# Design review: an antibody Fv against an archaeal DUF3194 domain-containing protein

Target, DUF3194 domain-containing protein: MDDLNLLLELSTLENVAEAWKIVGEWQFVIETNNGPRKVRIKVLMDENGRYMAYPDIYIDGYIPIHLYDSVEEAVKVTLALVIGNLMKKSNPVIKPYEDY

Starting Fv, with heavy (H:) and light (L:) chains each numbered sequentially: VH: EVQLQESGPSLVKPSQTLSLTCSVTGDSITNETWSWIRKFPGNKLEYMGYIDSSGGTGYHPSLKSRISITRDTSKNQYYLQLNSVTTEDTATYYCASEELLVWGAGTTVTVSS VL: DIVLTQSPATLSVTPGDSVSLSCRASQSVRYFLHWYQQKSHESPRLLIKYADLLQSGIPSRFSGSGSGTDFTLSINSVETEDFGMYFCQQTLILPETFGGGTKLEIK

The two are predicted to dock like this:
């Protein structure tokens, strides 16, 4: 509540184009077809109390652009999407997500 | 919000190629994976295949000899081609977002002589 | 292919009853199990994703549970608009597969 009001205020300051609050970061070791892989997921909150989650890797051009209603949903769905994309192909193209 | 709409012929003759279009609004098709699913008479559902954000594809093994999924990113559309159809291909065809799990309205295709 | 077996095939209930629908997978699909409602001549409507996450805009009388091979969709106090077909989908292992459905009908 107080965080949302502050975030809205900060997002309207001169020269601030966007504002997000980082509300959590998780690290996982995922068993994949190519062995274990470390993945981090960061969750951000917007001024409307909606959440985005970003993995620290691209998987064949995958970009998480979904809004979620809770931190739990944001982490669980994003992790599921990462796992799903790592498992669909034998040699996915994996790159650092530069905006992490 | 993402919306999907199928279009194409409602009647195709046996041995011809079935061609369908999915028009996507509310998101760029390069931002996720898109699929084709069909529902047979009798309500059985079959996942046909996908096209991912990079244009890579994967197909159901029973269809891979005659299916093709392609896209046109400038039109924000992706397509289904199913060659050499038989009456067993009569179904309602849906396009769907793989990651959002949102489906189009569906288009019914009858394969009949 | 992973077989999803839904039971019962038909549930006949009176509005206000609470019900549970079962989906059983032939091997573990972890949390990659989703529930849909489909009424005649309509597209499937996502109710529950990843076993237990309620989709935005779906009434809270719907809930999902389970993991691995055994999954349940629950409807607390069925309303008249809830009658129709319900099916499950697994998205972990290609080809993705669907259950045969449960018809929820008025008694």
């Amino acid at each position: 509540m107080d965080d949302l009001n502050l975030l809205l205020e900060l997002s309207t300051l001169e020269n601030v184009a966007e504002a997000w609050k980082i509300v959590g970061e998780w690290q996982f070791v995922i068993e994949t077809n190519n062995g274990p892989r470390k993945v981090r997921i960061k969750v951000l909150m917007d001024e409307n109390g909606r959440y985005m989650a970003y993995p620290d890797i691209y998987i064949d051009g995958y970009i998480p652009i979904h809004l979620y209603d809770s931190v739990e949903e944001a982490v669980k769905v994003t992790l599921a999407l990462v796992i799903g994309n790592l498992m669909k192909k034998s040699n996915p193209v994996i790159k650092p997500y530069e905006d992490y | 919000e993402v919306q999907l709409q199928e279009s194409g012929p409602s009647l195709v003759k046996p041995s011809q190629t079935l061609s369908l279009t999915c028009s996507v609004t509310g998101d760029s098709i390069t931002n996720e994976t898109w699929s084709w699913i069909r529902k047979f008479p009798g309500n059985k559902l079959e996942y046909m295949g996908y096209i991912d954000s990079s244009g890579g594809t994967g197909y159901h093994p029973s269809l891979k000899s005659r299916i093709s999924i392609t896209r046109d990113t400038s039109k924000n559309q992706y397509y289904l081609q199913l060659n050499s159809v038989t009456t067993e291909d009569t179904a309602t065809y849906y396009c769907a977002s793989e990651e959002l799990l949102v489906w189009g309205a569906g288009t019914t295709v009858t394969v009949s002589s | 292919d992973i077989v999803l077996t839904q039971s019962p095939a038909t549930l006949s209930v009176t509005p206000g009853d609470s019900v549970s629908l079962s989906c059983r997978a032939s091997q573990s699909v972890r949390y990659f199990l989703h529930w849909y409602q489909q009424k005649s001549h309509e597209s499937p409507r996502l109710l529950i994703k990843y076993a237990d996450l309620l989709q935005s805009g779906i009434p809270s009388r719907f809930s999902g549970s389970g993991s691995g091979t055994d999954f349940t969709l629950s409807i607390n106090s069925v309303e008249t608009e809830d009658f129709g077909m319900y099916f499950c989908q697994q998205t972990l292992i290609l080809p993705e597969t669907f259950g045969g459905g449960t018809k929820l009908e008025i008694k």

Every structure described here, and every gain, loss or tie in binding, was computed rather than measured.

## Variant 1

Logged H:Glu99 to Leu and L:Ser56 to Pro; predicted affinity worsened sharply. In the starting design, H:Glu99 in CDR-H3 lay against target Tyr62 and Leu81, and L:Ser56 in CDR-L2 hydrogen-bonded to target Asp69. The variant could not be placed reliably on the target. Leucine removed a charge and proline a hydrogen-bond donor, and either loss may have been responsible.

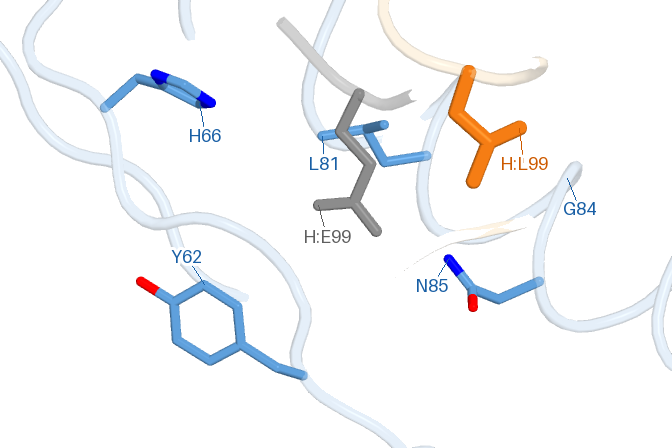
H:Glu99 to Leu, with the old side chain gray, the new one orange, and target residues including Tyr62, His66 and Leu81 blue. Dashes in these pictures mark polar contacts in a single prediction; some don't hold up in repeat predictions, and the text doesn't count them.

## Variant 2

For H:Ser53 to Glu with L:Phe32 to Trp, predicted binding was much lower. H:Ser53 in CDR-H2 had grazed target Gly61 and Tyr62, while L:Phe32 in CDR-L1 rested on the target helix at Ala80 and Ile83. No dependable binding mode emerged. Both replacements were larger, so crowding at either site was plausible.

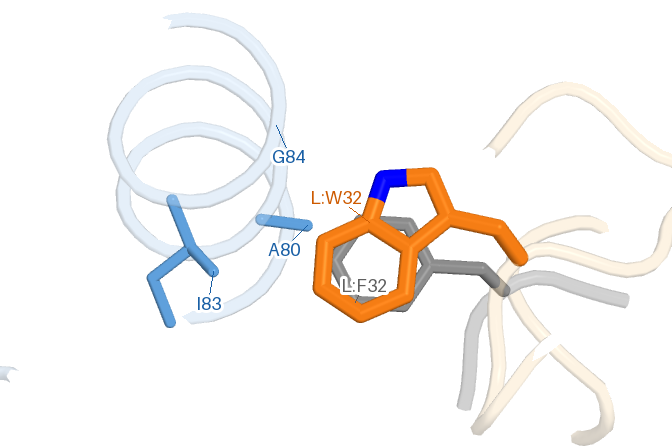
L:Phe32 to Trp beside target Ala80, Ile83 and Gly84.

## Variant 3

With H:Asp52 changed to Asn and L:Leu94 to Val, affinity was expected to fall steeply. H:Asp52 in CDR-H2 had formed a salt bridge with target Lys89, and L:Leu94 in CDR-L3 had only brushed target Lys88. The new complex was too uncertain to interpret. Neutral asparagine could not have kept the salt bridge, but its effect was not separated from the valine's.

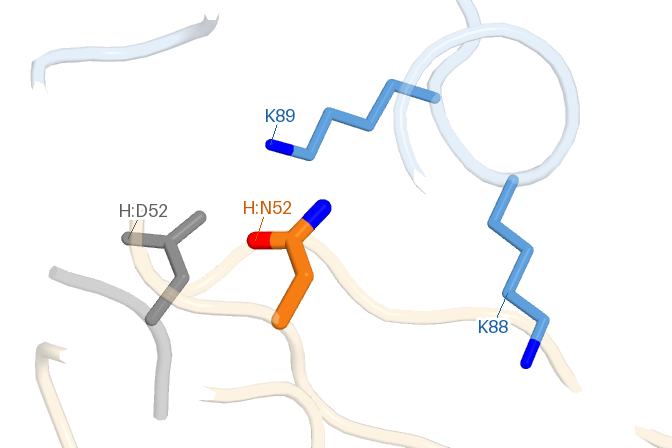
H:Asp52 to Asn near target Lys88 and Lys89.

## Variant 4

Note: L:Tyr31 to Phe was expected to strengthen the complex. This CDR-L1 tyrosine had made no consistent contact, whereas phenylalanine packed against target Lys76 and Ala80. Dropping the hydroxyl probably let the ring settle onto nonpolar surface without burying a polar group.

Elsewhere, H:Glu99 gained a hydrogen bond to target His66, L:Tyr50 a backbone hydrogen bond with target Lys76, and L:Leu53 a contact with target Glu72. This variant became the parent sequence.

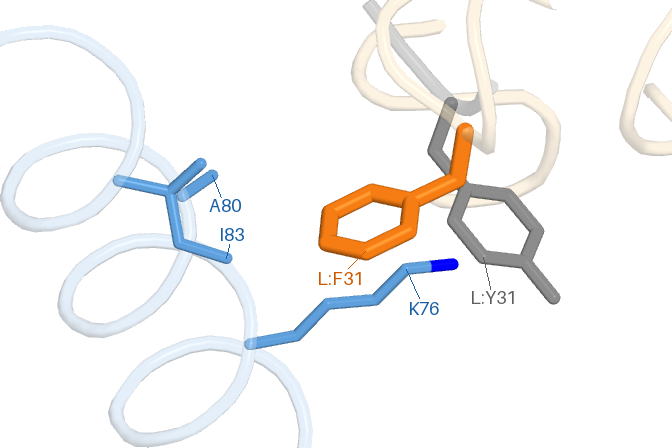
L:Tyr31 to Phe beside target Lys76, Ala80 and Ile83.

## Variant 5

I'd call H:Ser28 to Leu with H:Ile29 to Val roughly neutral for predicted binding. Neither CDR-H1 position engaged the target steadily before or after, which likely explained the indifference. The mutations were not carried forward.

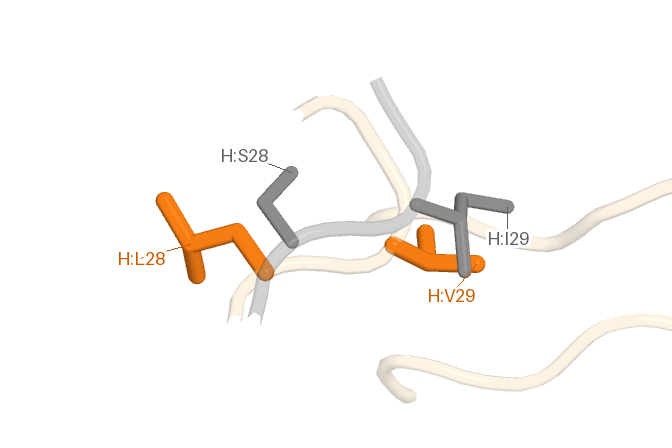
H:Ser28 to Leu and H:Ile29 to Val, with no target residue near enough to draw.

## Variant 6

The binder was changed by H:Tyr50 to Phe and L:Tyr50 to Arg, and severe impairment of predicted binding followed. H:Tyr50 in CDR-H2 had lacked a stable contact, but L:Tyr50 in CDR-L2 had covered target Val77 and Ala80 alongside its backbone bond with target Lys76. The variant had no trustworthy placement. Arginine may have been a poor match for a nonpolar patch next to a lysine, though the heavy-chain mutation could not be cleared.

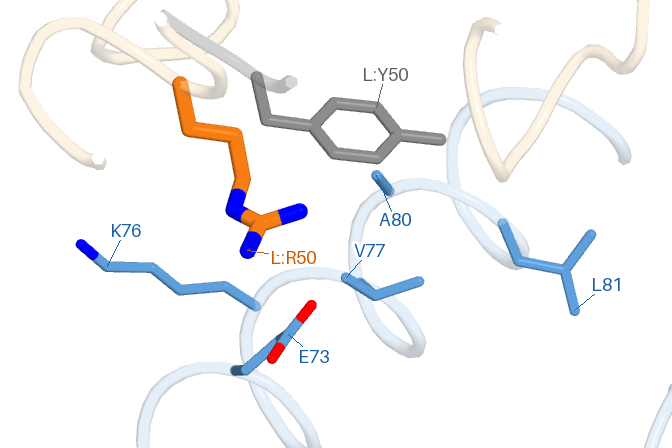
L:Tyr50 to Arg among target Glu73, Lys76, Val77 and Ala80.

## Variant 7

Logged H:Ser54 to Tyr and H:Glu99 to Lys; computed affinity worsened greatly. H:Ser54 in CDR-H2 had no regular partner, while H:Glu99 had hydrogen-bonded to target Tyr62 and His66 and packed against target Tyr62 and Leu81. No convincing complex formed. Replacing a negative hydrogen-bond acceptor with a positive donor may have undone those bonds, and the bulky tyrosine may also have contributed.

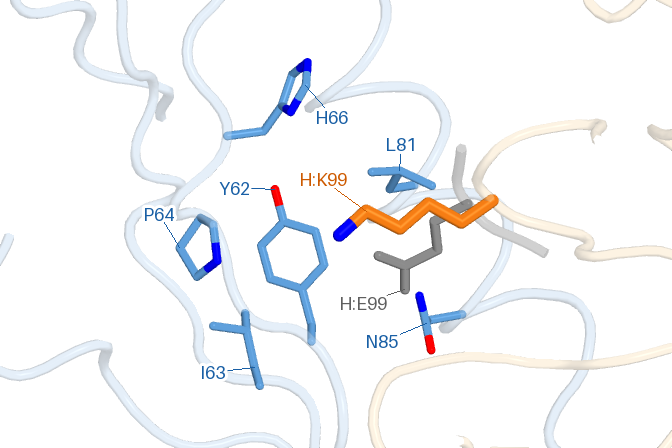
H:Glu99 to Lys near target Tyr62, His66 and Leu81.

## Variant 8

For L:Tyr50 to Leu, modelled binding was lower. Leucine kept the backbone bond with target Lys76 and packed against target Lys76, Val77 and Ala80. However, H:Glu99 lost its hydrogen bonds to target Tyr62 and His66, and framework L:Lys49 lost its packing against target Glu73, although H:Ser53 gained a bond to the backbone of target Gly61. The flat aromatic ring may have helped seat the Fv so that distant contacts lined up.

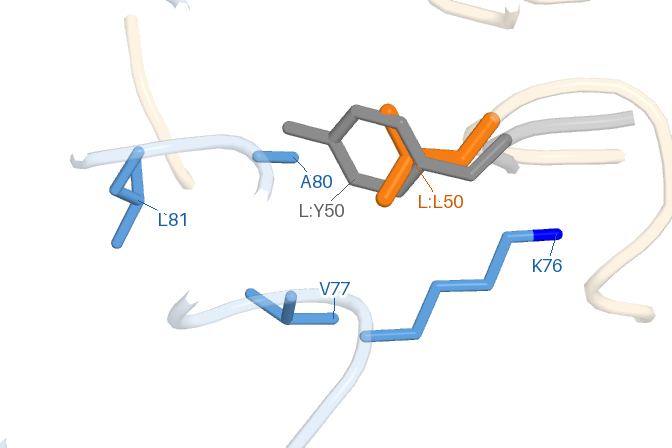
L:Tyr50 to Leu beside target Lys76, Val77, Ala80 and Leu81.

## Variant 9

With L:Leu53 changed to Lys and L:Glu96 to Trp, affinity was predicted to fall a long way. L:Leu53 in CDR-L2 had leaned on target Glu72 and Lys76, and L:Glu96 in CDR-L3 had formed a salt bridge with target Lys88. The variant's position was unresolved. A positive charge beside target Lys76, or a large ring in place of the acid, could each have been costly.

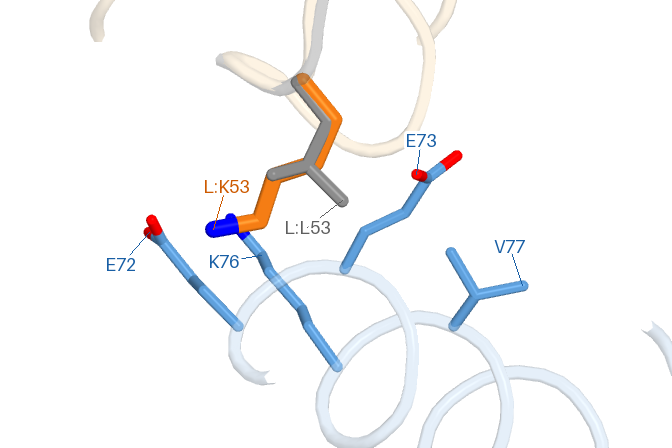
L:Leu53 to Lys, laid onto the earlier design's pose, near target Glu72, Glu73 and Lys76.

## Variant 10

Note: H:Asp52 to Gln was expected to weaken the complex drastically. In this parent sequence the aspartate touched target Lys89 only lightly, yet replacing it left no reliable binding mode. That contact alone did not explain so large an effect. A short acid may have mattered for attracting the lysine or shaping CDR-H2.

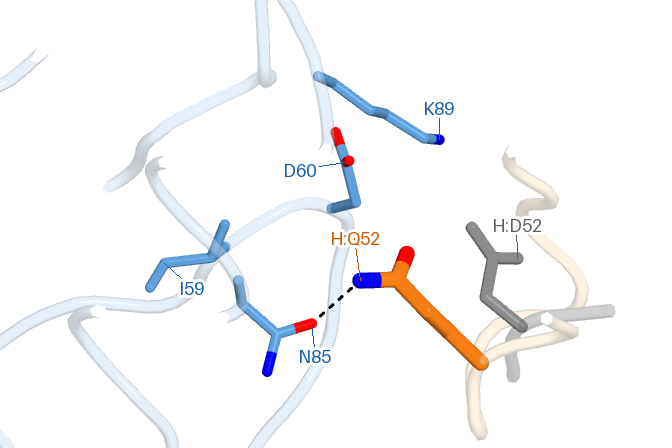
H:Asp52 to Gln near target Asp60, Asn85 and Lys89.

## Variant 11

I'd call L:Tyr50 to Asp with L:Glu96 to Thr a heavy loser for predicted binding. The pair removed both the ring over target Val77 and Ala80 and the acid paired with target Lys88, and no credible placement remained. Burying aspartate against nonpolar residues was a likely penalty, though its share could not be isolated.

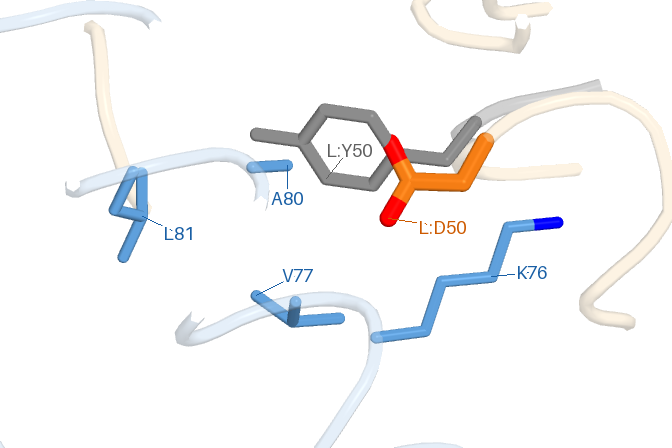
L:Tyr50 to Asp, superimposed on the earlier design's pose, beside target Lys76, Val77 and Ala80.

## Variant 12

The binder was changed by H:Glu99 to Asp and H:Leu100 to Glu, and enhancement of predicted binding followed. The shorter H:Asp99 gave up the hydrogen bonds to target Tyr62 and His66 and packed against target His66 and Leu81. H:Glu100 kept leucine's contact with target His66 and added a hydrogen bond to it.

New packing joined H:Asn31 to target Ile65, H:Tyr50 to target Lys88 and H:Asp52 to target Gly61, while L:Glu96 lost its salt bridge with target Lys88. The adjacent CDR-H3 acids probably suited the polar histidine, but neither earned the credit alone. This variant became the parent sequence.

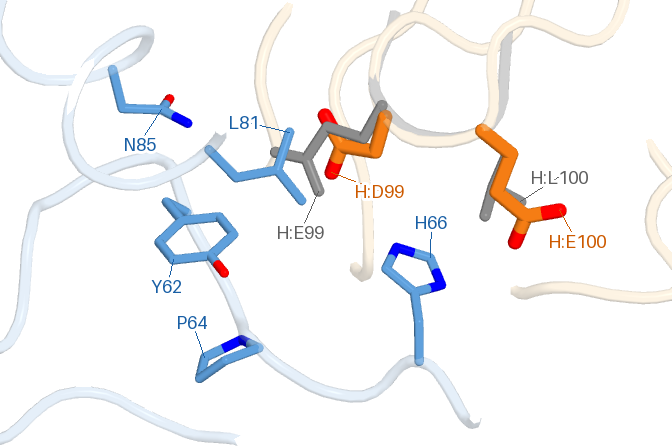
H:Glu99 to Asp and H:Leu100 to Glu near target Tyr62, His66 and Leu81.

## Variant 13

Logged L:Phe32 to Val and L:Tyr50 to Leu; modelled affinity worsened severely. The rings had met the target helix around Ala80, with L:Phe32 reaching target Ile83 and L:Tyr50 reaching target Val77. The variant found no well-defined position, perhaps because the smaller side chains together covered too little of that surface.

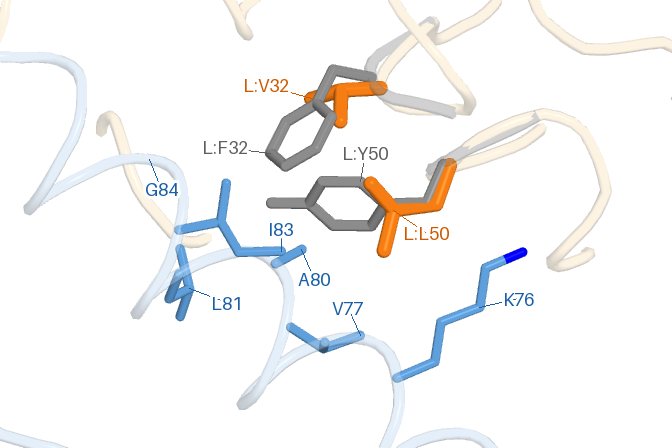
L:Phe32 to Val and L:Tyr50 to Leu, laid onto the earlier design's pose, near target Val77, Ala80 and Ile83.

## Variant 14

For L:Tyr50 to Leu alone, now in the newer parent sequence, predicted binding was lower. Leucine again kept the backbone bond and packed against target Lys76, Val77 and Ala80. The losses were again remote: H:Tyr50 left target Lys88, and hydrogen bonds disappeared from H:Ser53 to the backbone of target Tyr62 and from L:Ser56 to target Asp69. Preserving local contacts was apparently not enough to replace tyrosine.

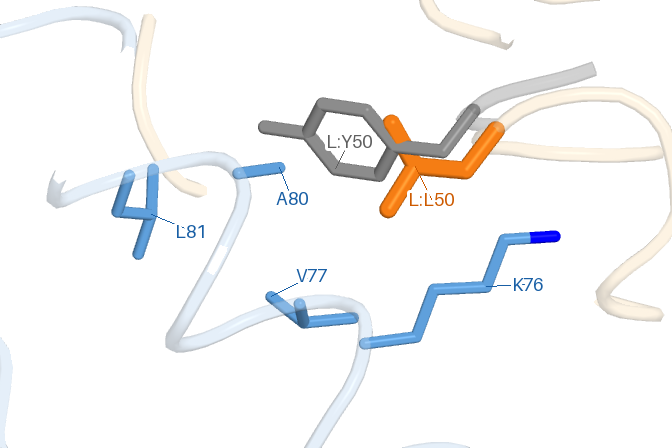
L:Tyr50 to Leu with target Lys76, Val77, Ala80 and Leu81.

## Variant 15

With H:Ser28 changed to Leu and L:Tyr50 to Leu, affinity was expected to fall sharply. H:Leu28, like the serine, made no lasting contact, and L:Leu50 sat on the helix as before. H:Asp99 gained a hydrogen bond to target Tyr62 and L:Glu96 regained its salt bridge with target Lys88, but the packing acquired by H:Asn31, H:Tyr50 and H:Asp52 in variant 12 vanished. The contacts did not show why adding a mutation outside the interface deepened the loss.

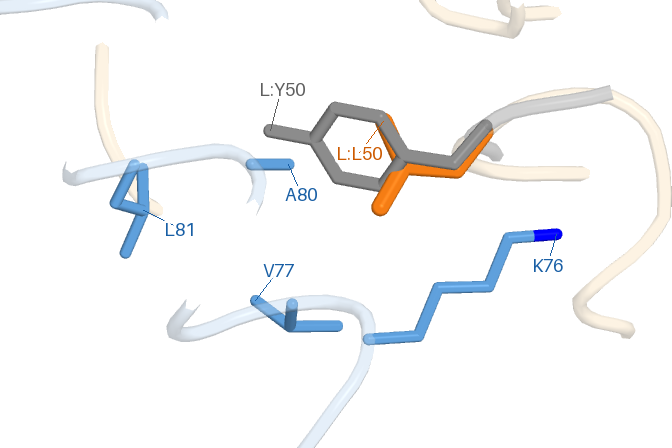
L:Tyr50 to Leu near target Lys76, Val77 and Ala80.

## Variant 16

Note: H:Ser53 to Trp with H:Ser54 to Glu was expected to weaken the complex. In this parent sequence, H:Ser53 had hydrogen-bonded to the target backbone at Gly61 and Tyr62, and H:Ser54 to target Asp60 and the Gly61 backbone. Tryptophan instead bonded to the backbone of target Asp60 and lay against target Tyr62, Asn85 and Lys89, while glutamate scarcely met the loop.

H:Asp99 and L:Arg30 gained contacts, but H:Asn31, H:Glu32 and H:Tyr50 lost packing. Small hydroxyl side chains probably fitted this loop better, and target Asp60 may have repelled the glutamate.

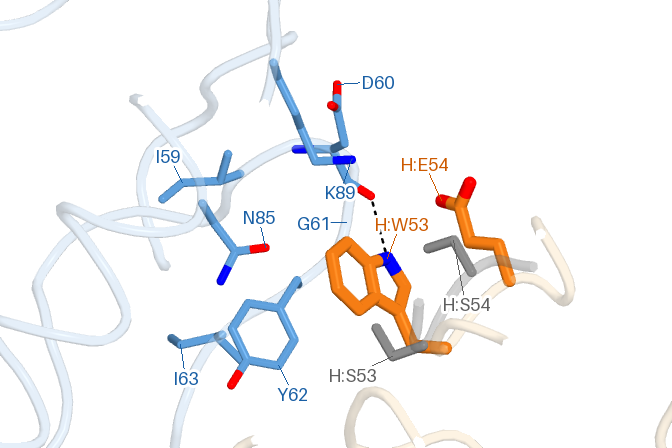
H:Ser53 to Trp and H:Ser54 to Glu among target Asp60, Gly61, Tyr62, Asn85 and Lys89.

## Variant 17

I'd call L:Leu53 to His a loser by a wide margin for predicted binding. Leucine had rested against target Glu72 and Lys76, and with histidine the complex could not be modelled with confidence. The site seemed to favor a nonpolar partner for the carbon stretches of those charged side chains, consistent with the lysine in variant 9.

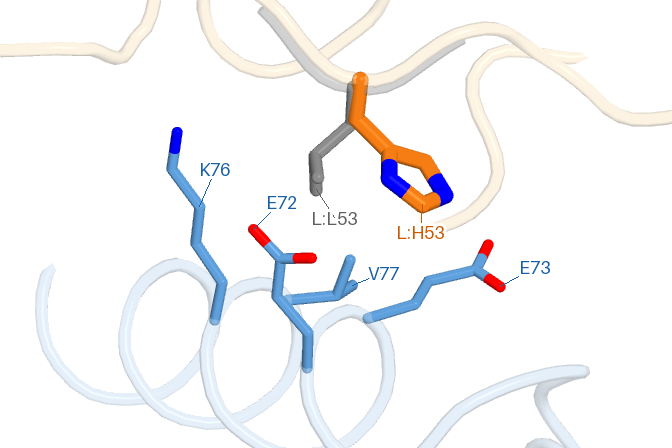
L:Leu53 to His, superimposed on the earlier design's pose, beside target Glu72, Glu73 and Lys76.

## The resulting design and the target's preferences

The best design was variant 12, carrying L:Tyr31 to Phe, H:Glu99 to Asp and H:Leu100 to Glu. Its predicted binding was far better than the starting design's, with moderate confidence in the modelled interface.

Final Fv: VH: EVQLQESGPSLVKPSQTLSLTCSVTGDSITNETWSWIRKFPGNKLEYMGYIDSSGGTGYHPSLKSRISITRDTSKNQYYLQLNSVTTEDTATYYCASEDELVWGAGTTVTVSS VL: DIVLTQSPATLSVTPGDSVSLSCRASQSVRFFLHWYQQKSHESPRLLIKYADLLQSGIPSRFSGSGSGTDFTLSINSVETEDFGMYFCQQTLILPETFGGGTKLEIK

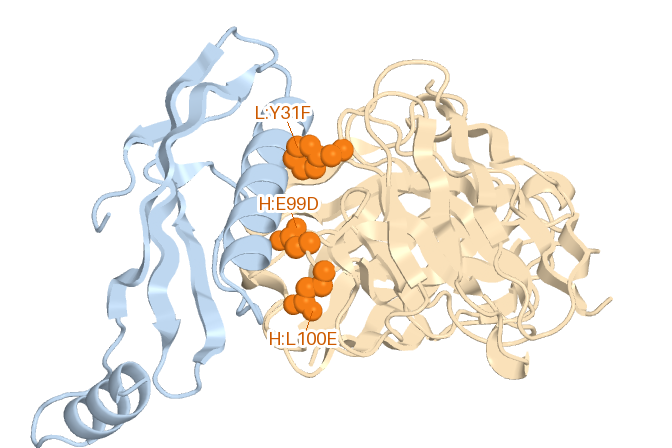
The final complex, with the target pale blue, the binder pale orange and side chains that differ from the start as orange spheres.

Along the target helix from Glu72 to Ile83, the predictions favored aromatic rings at L:Phe31, L:Phe32 and L:Tyr50 and an aliphatic side chain at L:Leu53. Bordering salt bridges, from L:Lys49 to target Glu73 and L:Asp52 to target Lys76, were present but never tested by mutation.

In the heavy chain, the predictions favored the acidic pair H:Asp99 and H:Glu100 at target His66, and the short acid H:Asp52 near target Lys89. They also favored small hydrogen-bonding residues, H:Ser53 and H:Ser54, against the target loop from Asp60 to Ile63.

The clearest mutations to avoid, each predicted to hurt on its own, were L:Tyr50 to Leu, L:Leu53 to His and H:Asp52 to Gln. Paired mutations argued less directly against a charge in place of L:Tyr50, resizing L:Phe32, losing the acid at H:Asp99, or enlarging H:Ser53 and H:Ser54.